# Fitting a Two-Helix Face to a Bacterial Fructose IIB Protein

The surface that the binder covers is a mixed one. Strands supply a tryptophan, a phenylalanine, a leucine and an arginine; a neighboring helix adds an isoleucine and another arginine; loops at the edge bring more arginine, a glutamate and small polar residues. Greasy patches therefore sit beside positive charge, and a binder has to satisfy both.

The target is the fructose-specific phosphotransferase enzyme IIB component from Collinsella. The binder is a minibinder of 83 residues, and its first two helices and the loop between them face the target. Structures and outcomes alike are a model's computed judgment of the interface, not laboratory measurements.

Target sequence: MAQPKILLTRIDDRFIYGQDVELWNEAVGSNLVLIVNDEIAADSRKWAPMRVAAPEGVWTRFFSVQRTIDIIHTATPRQWILIMVASPADALALVKGGVPITKISIGHMQAGEGKRPITPAVAVSEADVAALKELQELGIELEIRYLPSSDSDPIQLVIQERPQ

Starting binder sequence: DEALRERLEPAFDEFRWMVNVYKNGGDKESLLDLYEVHKFLKALAAQADPETEAEFERRMDEAFREKLGMSSEEFEALAEAAQ

Structure prediction before any mutation:
């Protein structure tokens, strides 16, 4: 069975509201944005506003993590998928569930108590770091990149092993 | 028409995928999403010549029957009741 064409997975807790999704969709060539989040998937009142914000001419779907795991392998070769998740933990759950993710781009992770700021757009908790380390150990390519035109920041800023 | 068929085939692929998604969960949300794709595909096929329209109507009906055990008409009634 052919694998789904997952062109990129982004960690961005703003999802489609982060103004950059149209640029990313164009840059990777996706025709389907898959918003994977249990809270959003369970609350269809959130879907219409997000579809209004979505790129024109692109299907936008709202799935739970488990639904994504269950159905992703039934995607067709003509579906070119951009996955959006809010957290490293959800990305890890998808990978562990057999979703064939090969590359994750970190775009935005909200600052807050207990989080270490890494870039103006990205702050991480200890749990975030642990999940990202596990993703790296699973062979997933990781980058920090805000816009497609941006230089990527090294993932070592997050997963930092202290220089000895 | 070749240009229209270039749009119809990807839309049919999306439709088939949404049939599988609805079959998986059976929830209202996926039912309504499938209904939206179904309506889009019907409207697009209606712009084609009658033979092409009939082809896509038949292909949609076959997918409903094979995957969901209902006709297109039964599906439409189900989706209308859920709105």

On the target, the greasy residues include L32, W59, F63 and I71, and the arginines are R51, R61, R67 and R78. For the starting binder, the model settles on no docked arrangement that can be trusted, so the contacts of its residues are unknown. Each mutant below is compared with the working design, which at first is this starting binder.

## Helix 1, helix 2 and the loop between them

The first mutation is P10→A, in helix 1. Proline is rigid and alanine is small and helix-friendly, but what P10 touches cannot be said. Predicted affinity is essentially unchanged, and the working design keeps its proline. The mutant has no reliable arrangement either, so the contacts offer no explanation.

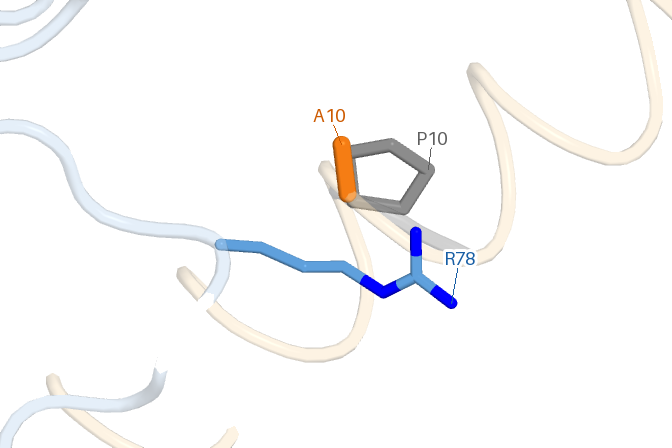
Close-up of P10→A beside target residue R78, with the old side chain gray, the new one orange and the target blue. Only one of the repeated predictions is pictured each time, with dashes for its possible hydrogen bonds; only those that persist from model to model count as bonds in the text.

Next comes W17→Y, further along helix 1. Both side chains are aromatic, but tyrosine is smaller and carries a polar hydroxyl. Predicted binding is weaker, so W17 stays. With no dependable contacts before or after, the cause is open; the added polarity may be part of it.

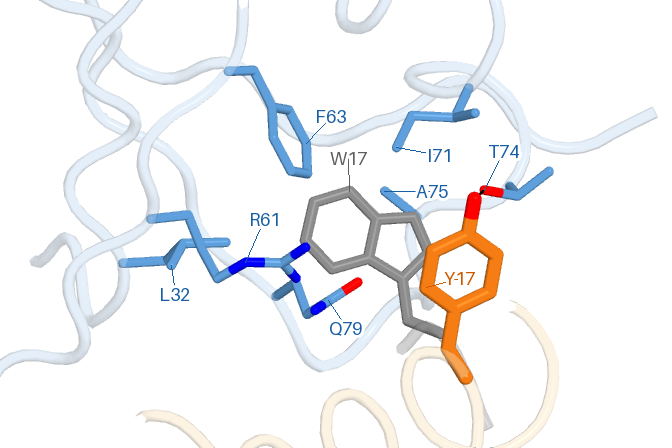
Close-up of W17→Y, with target residues L32, F63, I71 and Q79 among those drawn.

In helix 2, the mutation S30→G removes a small polar side chain whose contacts are also unknown. The change is computed to be unfavorable, and S30 is retained. Glycine tends to loosen helices, which may matter here more than any lost contact.

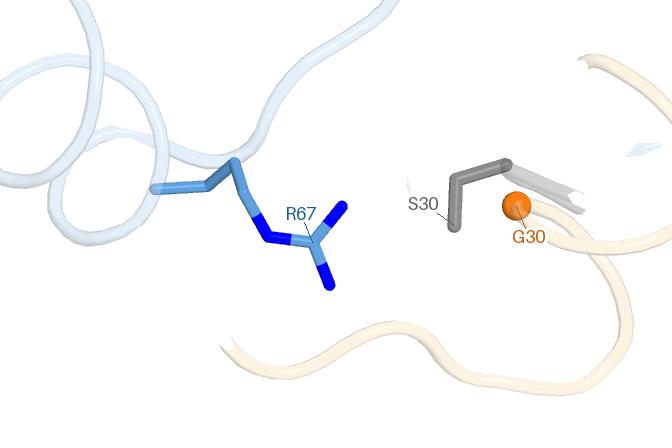
Close-up of S30→G, with target residue R67 drawn.

The mutant E9→Q/D13→Q neutralizes two acids of helix 1 while nearly keeping their shapes. Neither acid has a known partner at this stage. Predicted affinity is lower, and both acids remain in the working design. Losing negative charge near an arginine-bearing surface could plausibly hurt, but the pair does not show which position matters.

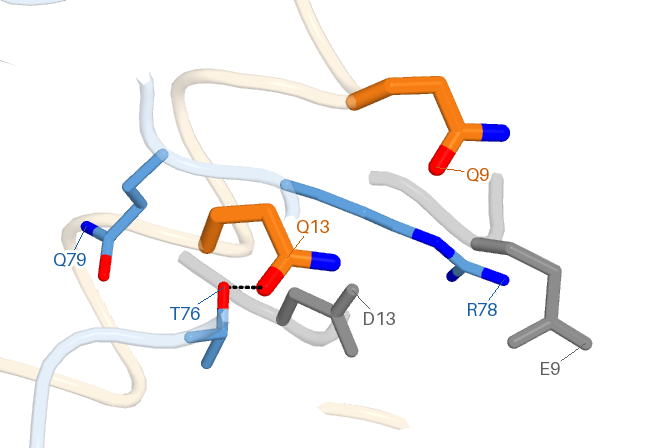
Close-up of E9→Q/D13→Q, with target residues T76, R78 and Q79 drawn.

D27→E, in the loop between the helices, keeps the negative charge and lengthens the side chain. What D27 touches is again uncertain. Predicted binding barely moves, and the aspartate stays. The shared charge may be why the two behave alike, although no trusted contact confirms it.

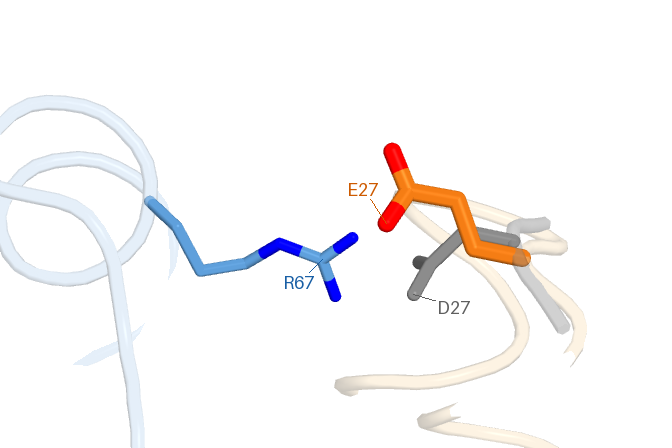
Close-up of D27→E, with target residue R67 drawn.

## The middle of helix 1

Position 17 now receives W17→F. The tryptophan still has no contacts that can be relied on; phenylalanine offers a smaller ring with no polar group. Predicted affinity is much higher, and the mutant becomes the working design. The model now gives a confident arrangement in which F17 nestles against the target's L32, F63, I71, A75 and the side of Q79. A compact, wholly nonpolar ring probably suits this largely greasy patch better than the bulkier tryptophan or the more polar tyrosine.

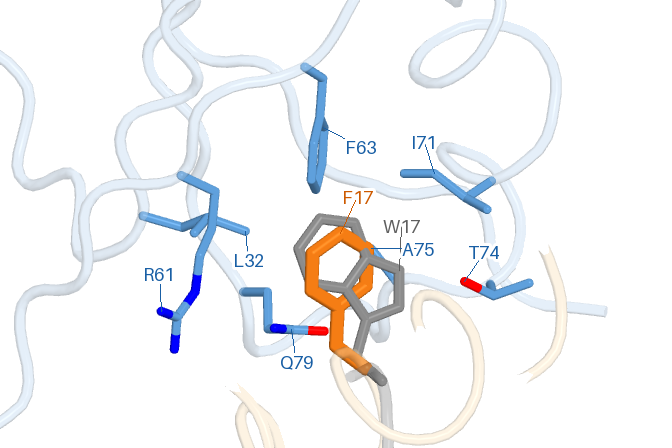
Close-up of W17→F, with target residues L32, F63, I71, A75 and Q79 among those drawn.

## Where both helices meet the strands

With contacts now visible, the mutant N20→Y/D33→N can be read more closely. In helix 1, N20 rests on the target's T74; in helix 2, D33 forms salt bridges with the target's R51 and R61. The pair is computed to be strongly unfavorable, so both original residues stay. The confident arrangement disappears. Asparagine has no charge to offer the two arginines, a likely part of the loss, but the bulk of tyrosine changes at the same time and the two effects cannot be separated.

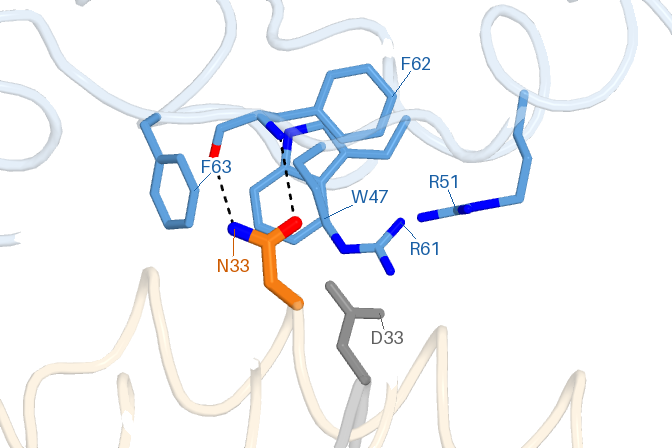
Close-up of the D33→N half of the double mutant, with target residues R51, R61 and F63 among those drawn.

E14→S returns to helix 1. E14 lies against the target's W59, pairs its charge with R61 and hydrogen-bonds to Q79. Without it, predicted binding is far weaker, and the glutamate is kept. No trustworthy contacts remain for S14. Serine is probably too short and too neutral to replace both the packing and the charge pairing.

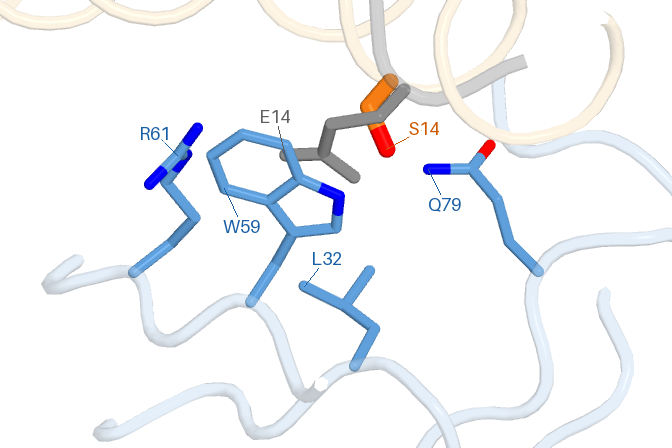
Close-up of E14→S, with target residues L32, W59, R61 and Q79 drawn.

## The early turns of helix 1

E9→I exchanges an acid for a greasy side chain. E9 makes a salt bridge with the target's R78. Predicted affinity stays about level, and the working design is left as it was. I9 lies against R78 instead, while E29 in helix 2 loses its hydrogen bond to the target's S44. Nonpolar contact with the arginine's long side chain may roughly make up for the missing charge pair.

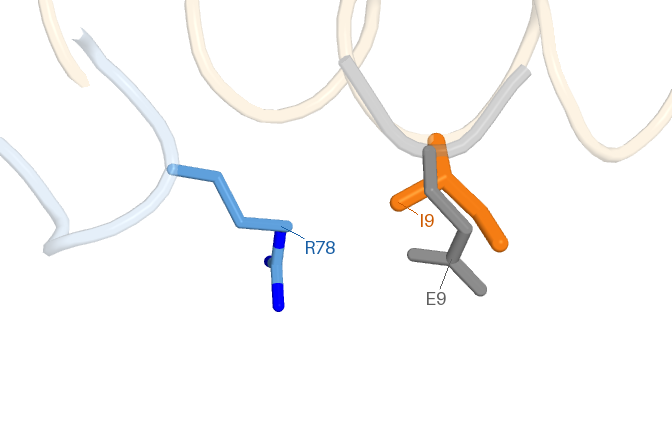
Close-up of E9→I against target residue R78.

D13→M makes a similar exchange one turn on. D13 forms a salt bridge with the target's R78 and packs against Q79. This time predicted binding drops sharply, and D13 stays. The model no longer finds a confident arrangement. Methionine cannot pair with the arginine's charge, which is the likeliest reason.

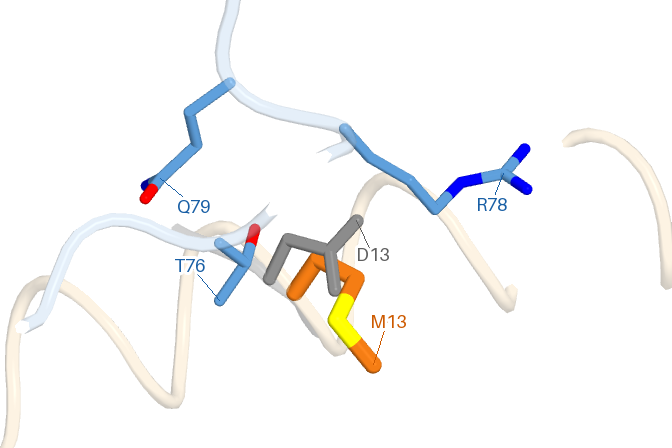
Close-up of D13→M, with target residues T76, R78 and Q79 drawn.

The mutant P10→V/E14→H changes two positions on helix 1. P10 has no steady contact with the target, while E14 has its packing on W59, its salt bridge with R61 and its hydrogen bond to Q79. Predicted affinity is higher, and the double mutant becomes the working design. V10 now packs on the target's R78. H14 covers L32 and W59 and hydrogen-bonds to R61. Around them, E9 trades its salt bridge with R78 for packing, D13 gains a hydrogen bond to T76, and D33 also packs on R61. Histidine's aromatic ring plausibly suits the L32 and W59 surface, but the pair alone does not divide the credit.

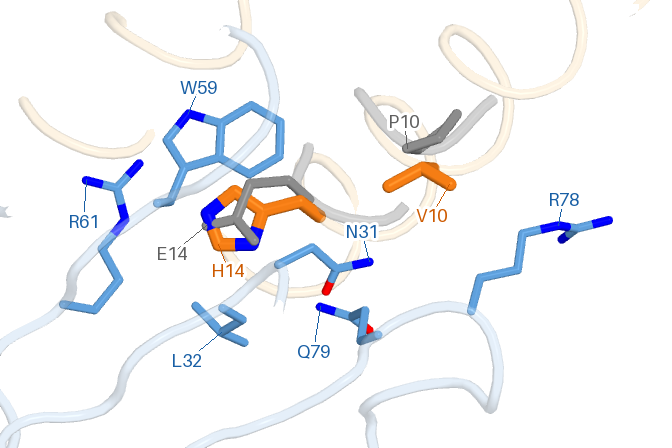
Close-up of P10→V/E14→H, with target residues L32, W59, R61 and R78 among those drawn.

## The start of helix 2 and the back of helix 1

E29→R reverses a charge at the start of helix 2, where E29 packs on the target's S44 and W47. Predicted binding is weaker, and E29 is retained. Yet R29 keeps that packing and adds hydrogen bonds to S44 and to the backbone of the target's A42. The contacts therefore do not explain the loss; the new positive charge, close to the target's R45 and K46 in sequence, may be unwelcome.

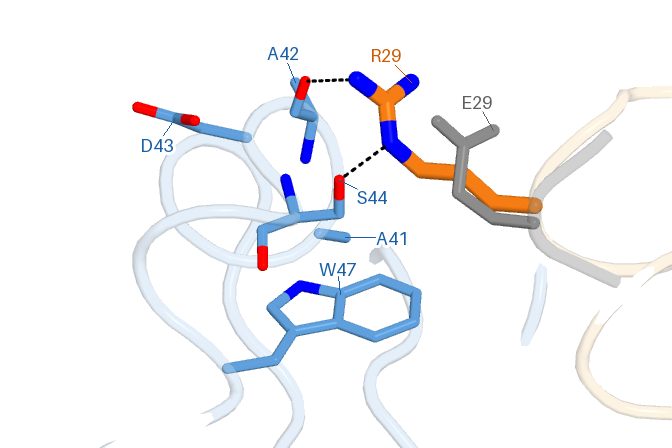
Close-up of E29→R, with target residues A42, S44 and W47 among those drawn.

R16→V, back in helix 1, replaces a long charged side chain that has no steady contact with the target. The outcome is neutral, and R16 stays. V16 finds no steady contact either, which fits a position that contributes little to the interface directly.

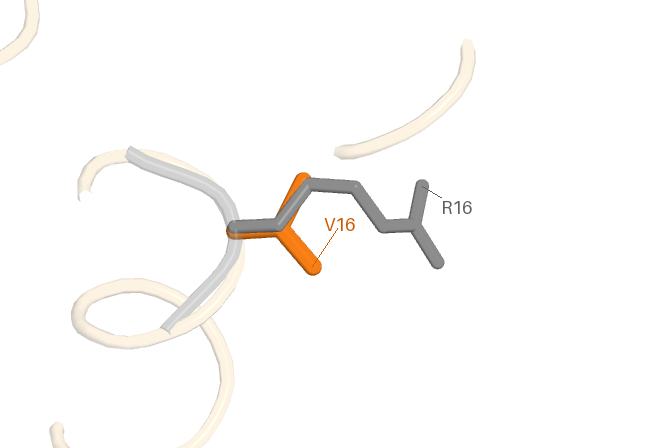
Close-up of R16→V, where no target residue is near enough to be drawn.

## The charged edge at positions 13, 14 and 36

D13→T tests a small polar replacement. In the working design, D13 hydrogen-bonds to the target's T76, forms a salt bridge with R78 and packs on both and on Q79. Predicted affinity is far lower, so the aspartate is kept. T13 preserves the packing but loses the hydrogen bond and the salt bridge; E6 picks up a salt bridge with R78, while V10 lets go of it. Packing alone seems unable to stand in for a negative charge at this position.

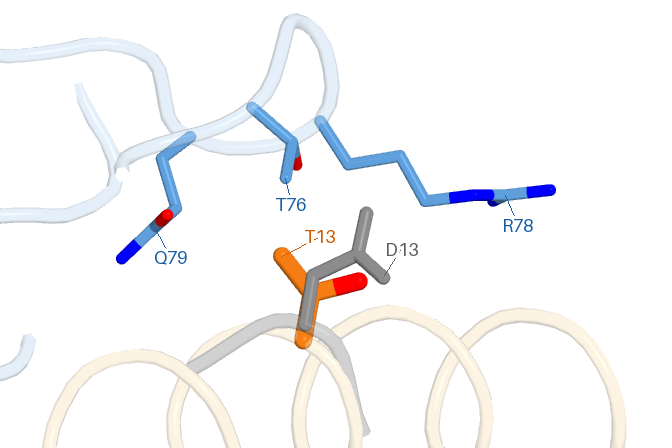
Close-up of D13→T, with target residues T76, R78 and Q79 drawn.

The mutant D13→E/F17→Q lengthens that acid and replaces the ring lying on L32, F63, I71, A75 and Q79 with a polar side chain. The combination is computed to be highly unfavorable, and neither mutation is adopted. No reliable arrangement survives. Polar glutamine is a poor match for a greasy patch, though D13→E may share the blame.

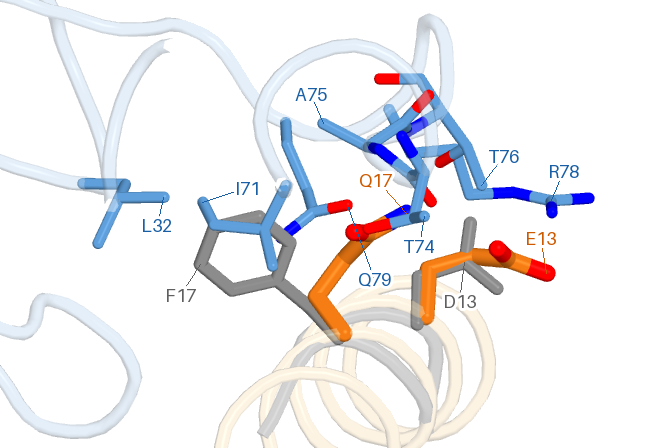
Close-up of D13→E/F17→Q, the mutant laid onto the earlier arrangement, with target residues L32, I71, A75 and R78 among those drawn.

H14→E puts the original glutamate back while V10 and F17 remain. H14 packs on the target's L32 and W59 and hydrogen-bonds to R61. Predicted binding is weaker, and histidine stays. E14 recovers its salt bridge with R61 and its hydrogen bond to Q79 but gives up L32, while D33 loses its packing on R61 and E36 its salt bridge there. The acids may be competing for one arginine. With only position 14 changed, this comparison favors histidine directly.

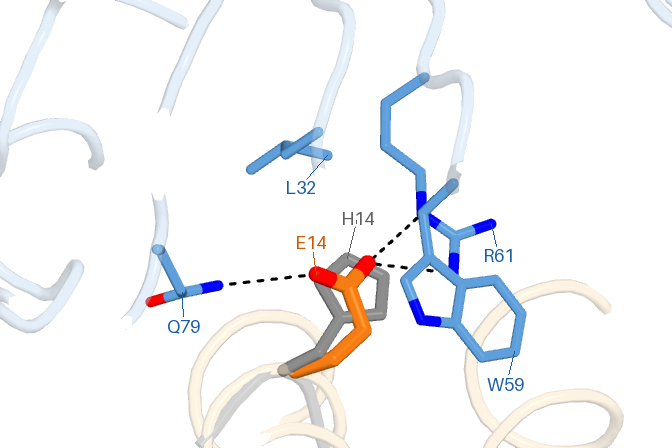
Close-up of H14→E, with target residues L32, W59, R61 and Q79 drawn.

D13→E/E36→D lengthens one acid and shortens another. D13 has its contacts with T76, R78 and Q79; E36, in helix 2, forms a salt bridge with R61. Predicted affinity is lower, and both original acids stay. E13 keeps the hydrogen bond to T76 but loses the salt bridge with R78, which E6 takes up, and V10 again leaves R78. D36 has only slight contact with W59 and R61. Acid length probably matters as well as charge, but the two positions are not separated.

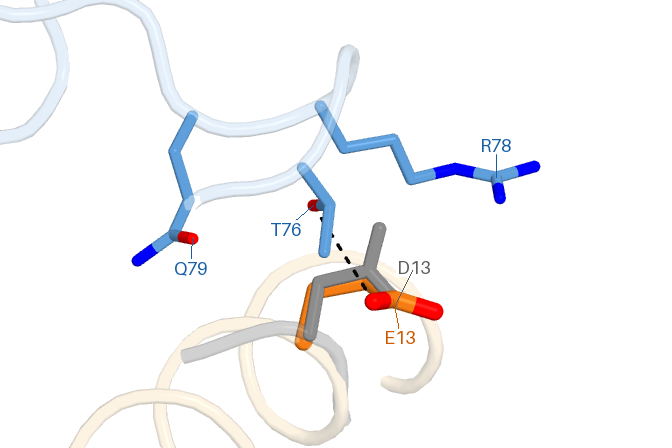
Close-up of the D13→E half of the double mutant, with target residues T76, R78 and Q79 drawn.

## The assembled interface

The best design overall is the starting binder with P10→V, E14→H and W17→F, and its predicted affinity is far higher than the start's.

Final binder sequence: DEALRERLEVAFDHFRFMVNVYKNGGDKESLLDLYEVHKFLKALAAQADPETEAEFERRMDEAFREKLGMSSEEFEALAEAAQ

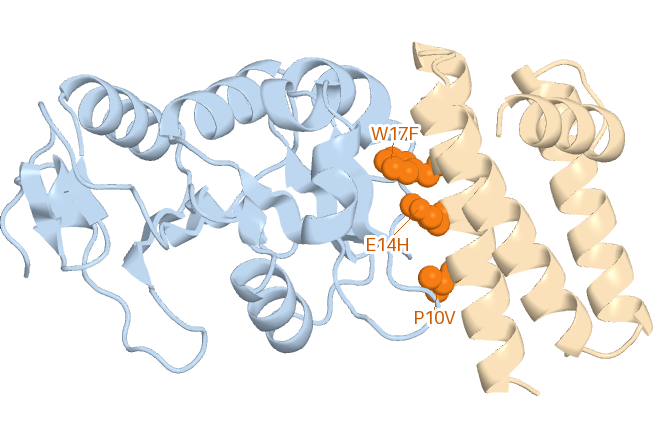
The whole complex, with the target pale blue, the binder pale orange and the side chains that differ from the start shown as orange spheres.

## What this target wants from a binder

The predictions favor a compact nonpolar ring at binder position 17, set against the target's L32, F63, I71 and A75. Phenylalanine does far better than tryptophan; tyrosine does worse than tryptophan, and glutamine fails in company with D13→E. V21 extends this greasy contact to F63, R67 and I71, while V37 and F40 of helix 2 cover W59, though none of these three is tested by mutation.

Around that core, the target's arginines call for well-placed acids. Position 13 favors aspartate: methionine and threonine are both strongly unfavorable, and glutamate appears only in losing pairs. D33 and E36 serve R51 and R61, but their mutations are tested only alongside others, so their separate worth is less certain. Position 14 favors histidine over glutamate, and serine is a poor substitute for glutamate.

Elsewhere the lessons are looser. Valine at position 10 belongs to the best design, but its own share is unproven. Position 9 accepts glutamate or isoleucine, and position 16 tolerates a change. At position 29, glutamate is preferred to arginine even though arginine gains contacts. What the predictions advise against is polarity in the greasy center, loss of the acid at position 13, and counting contacts as if each new one must help.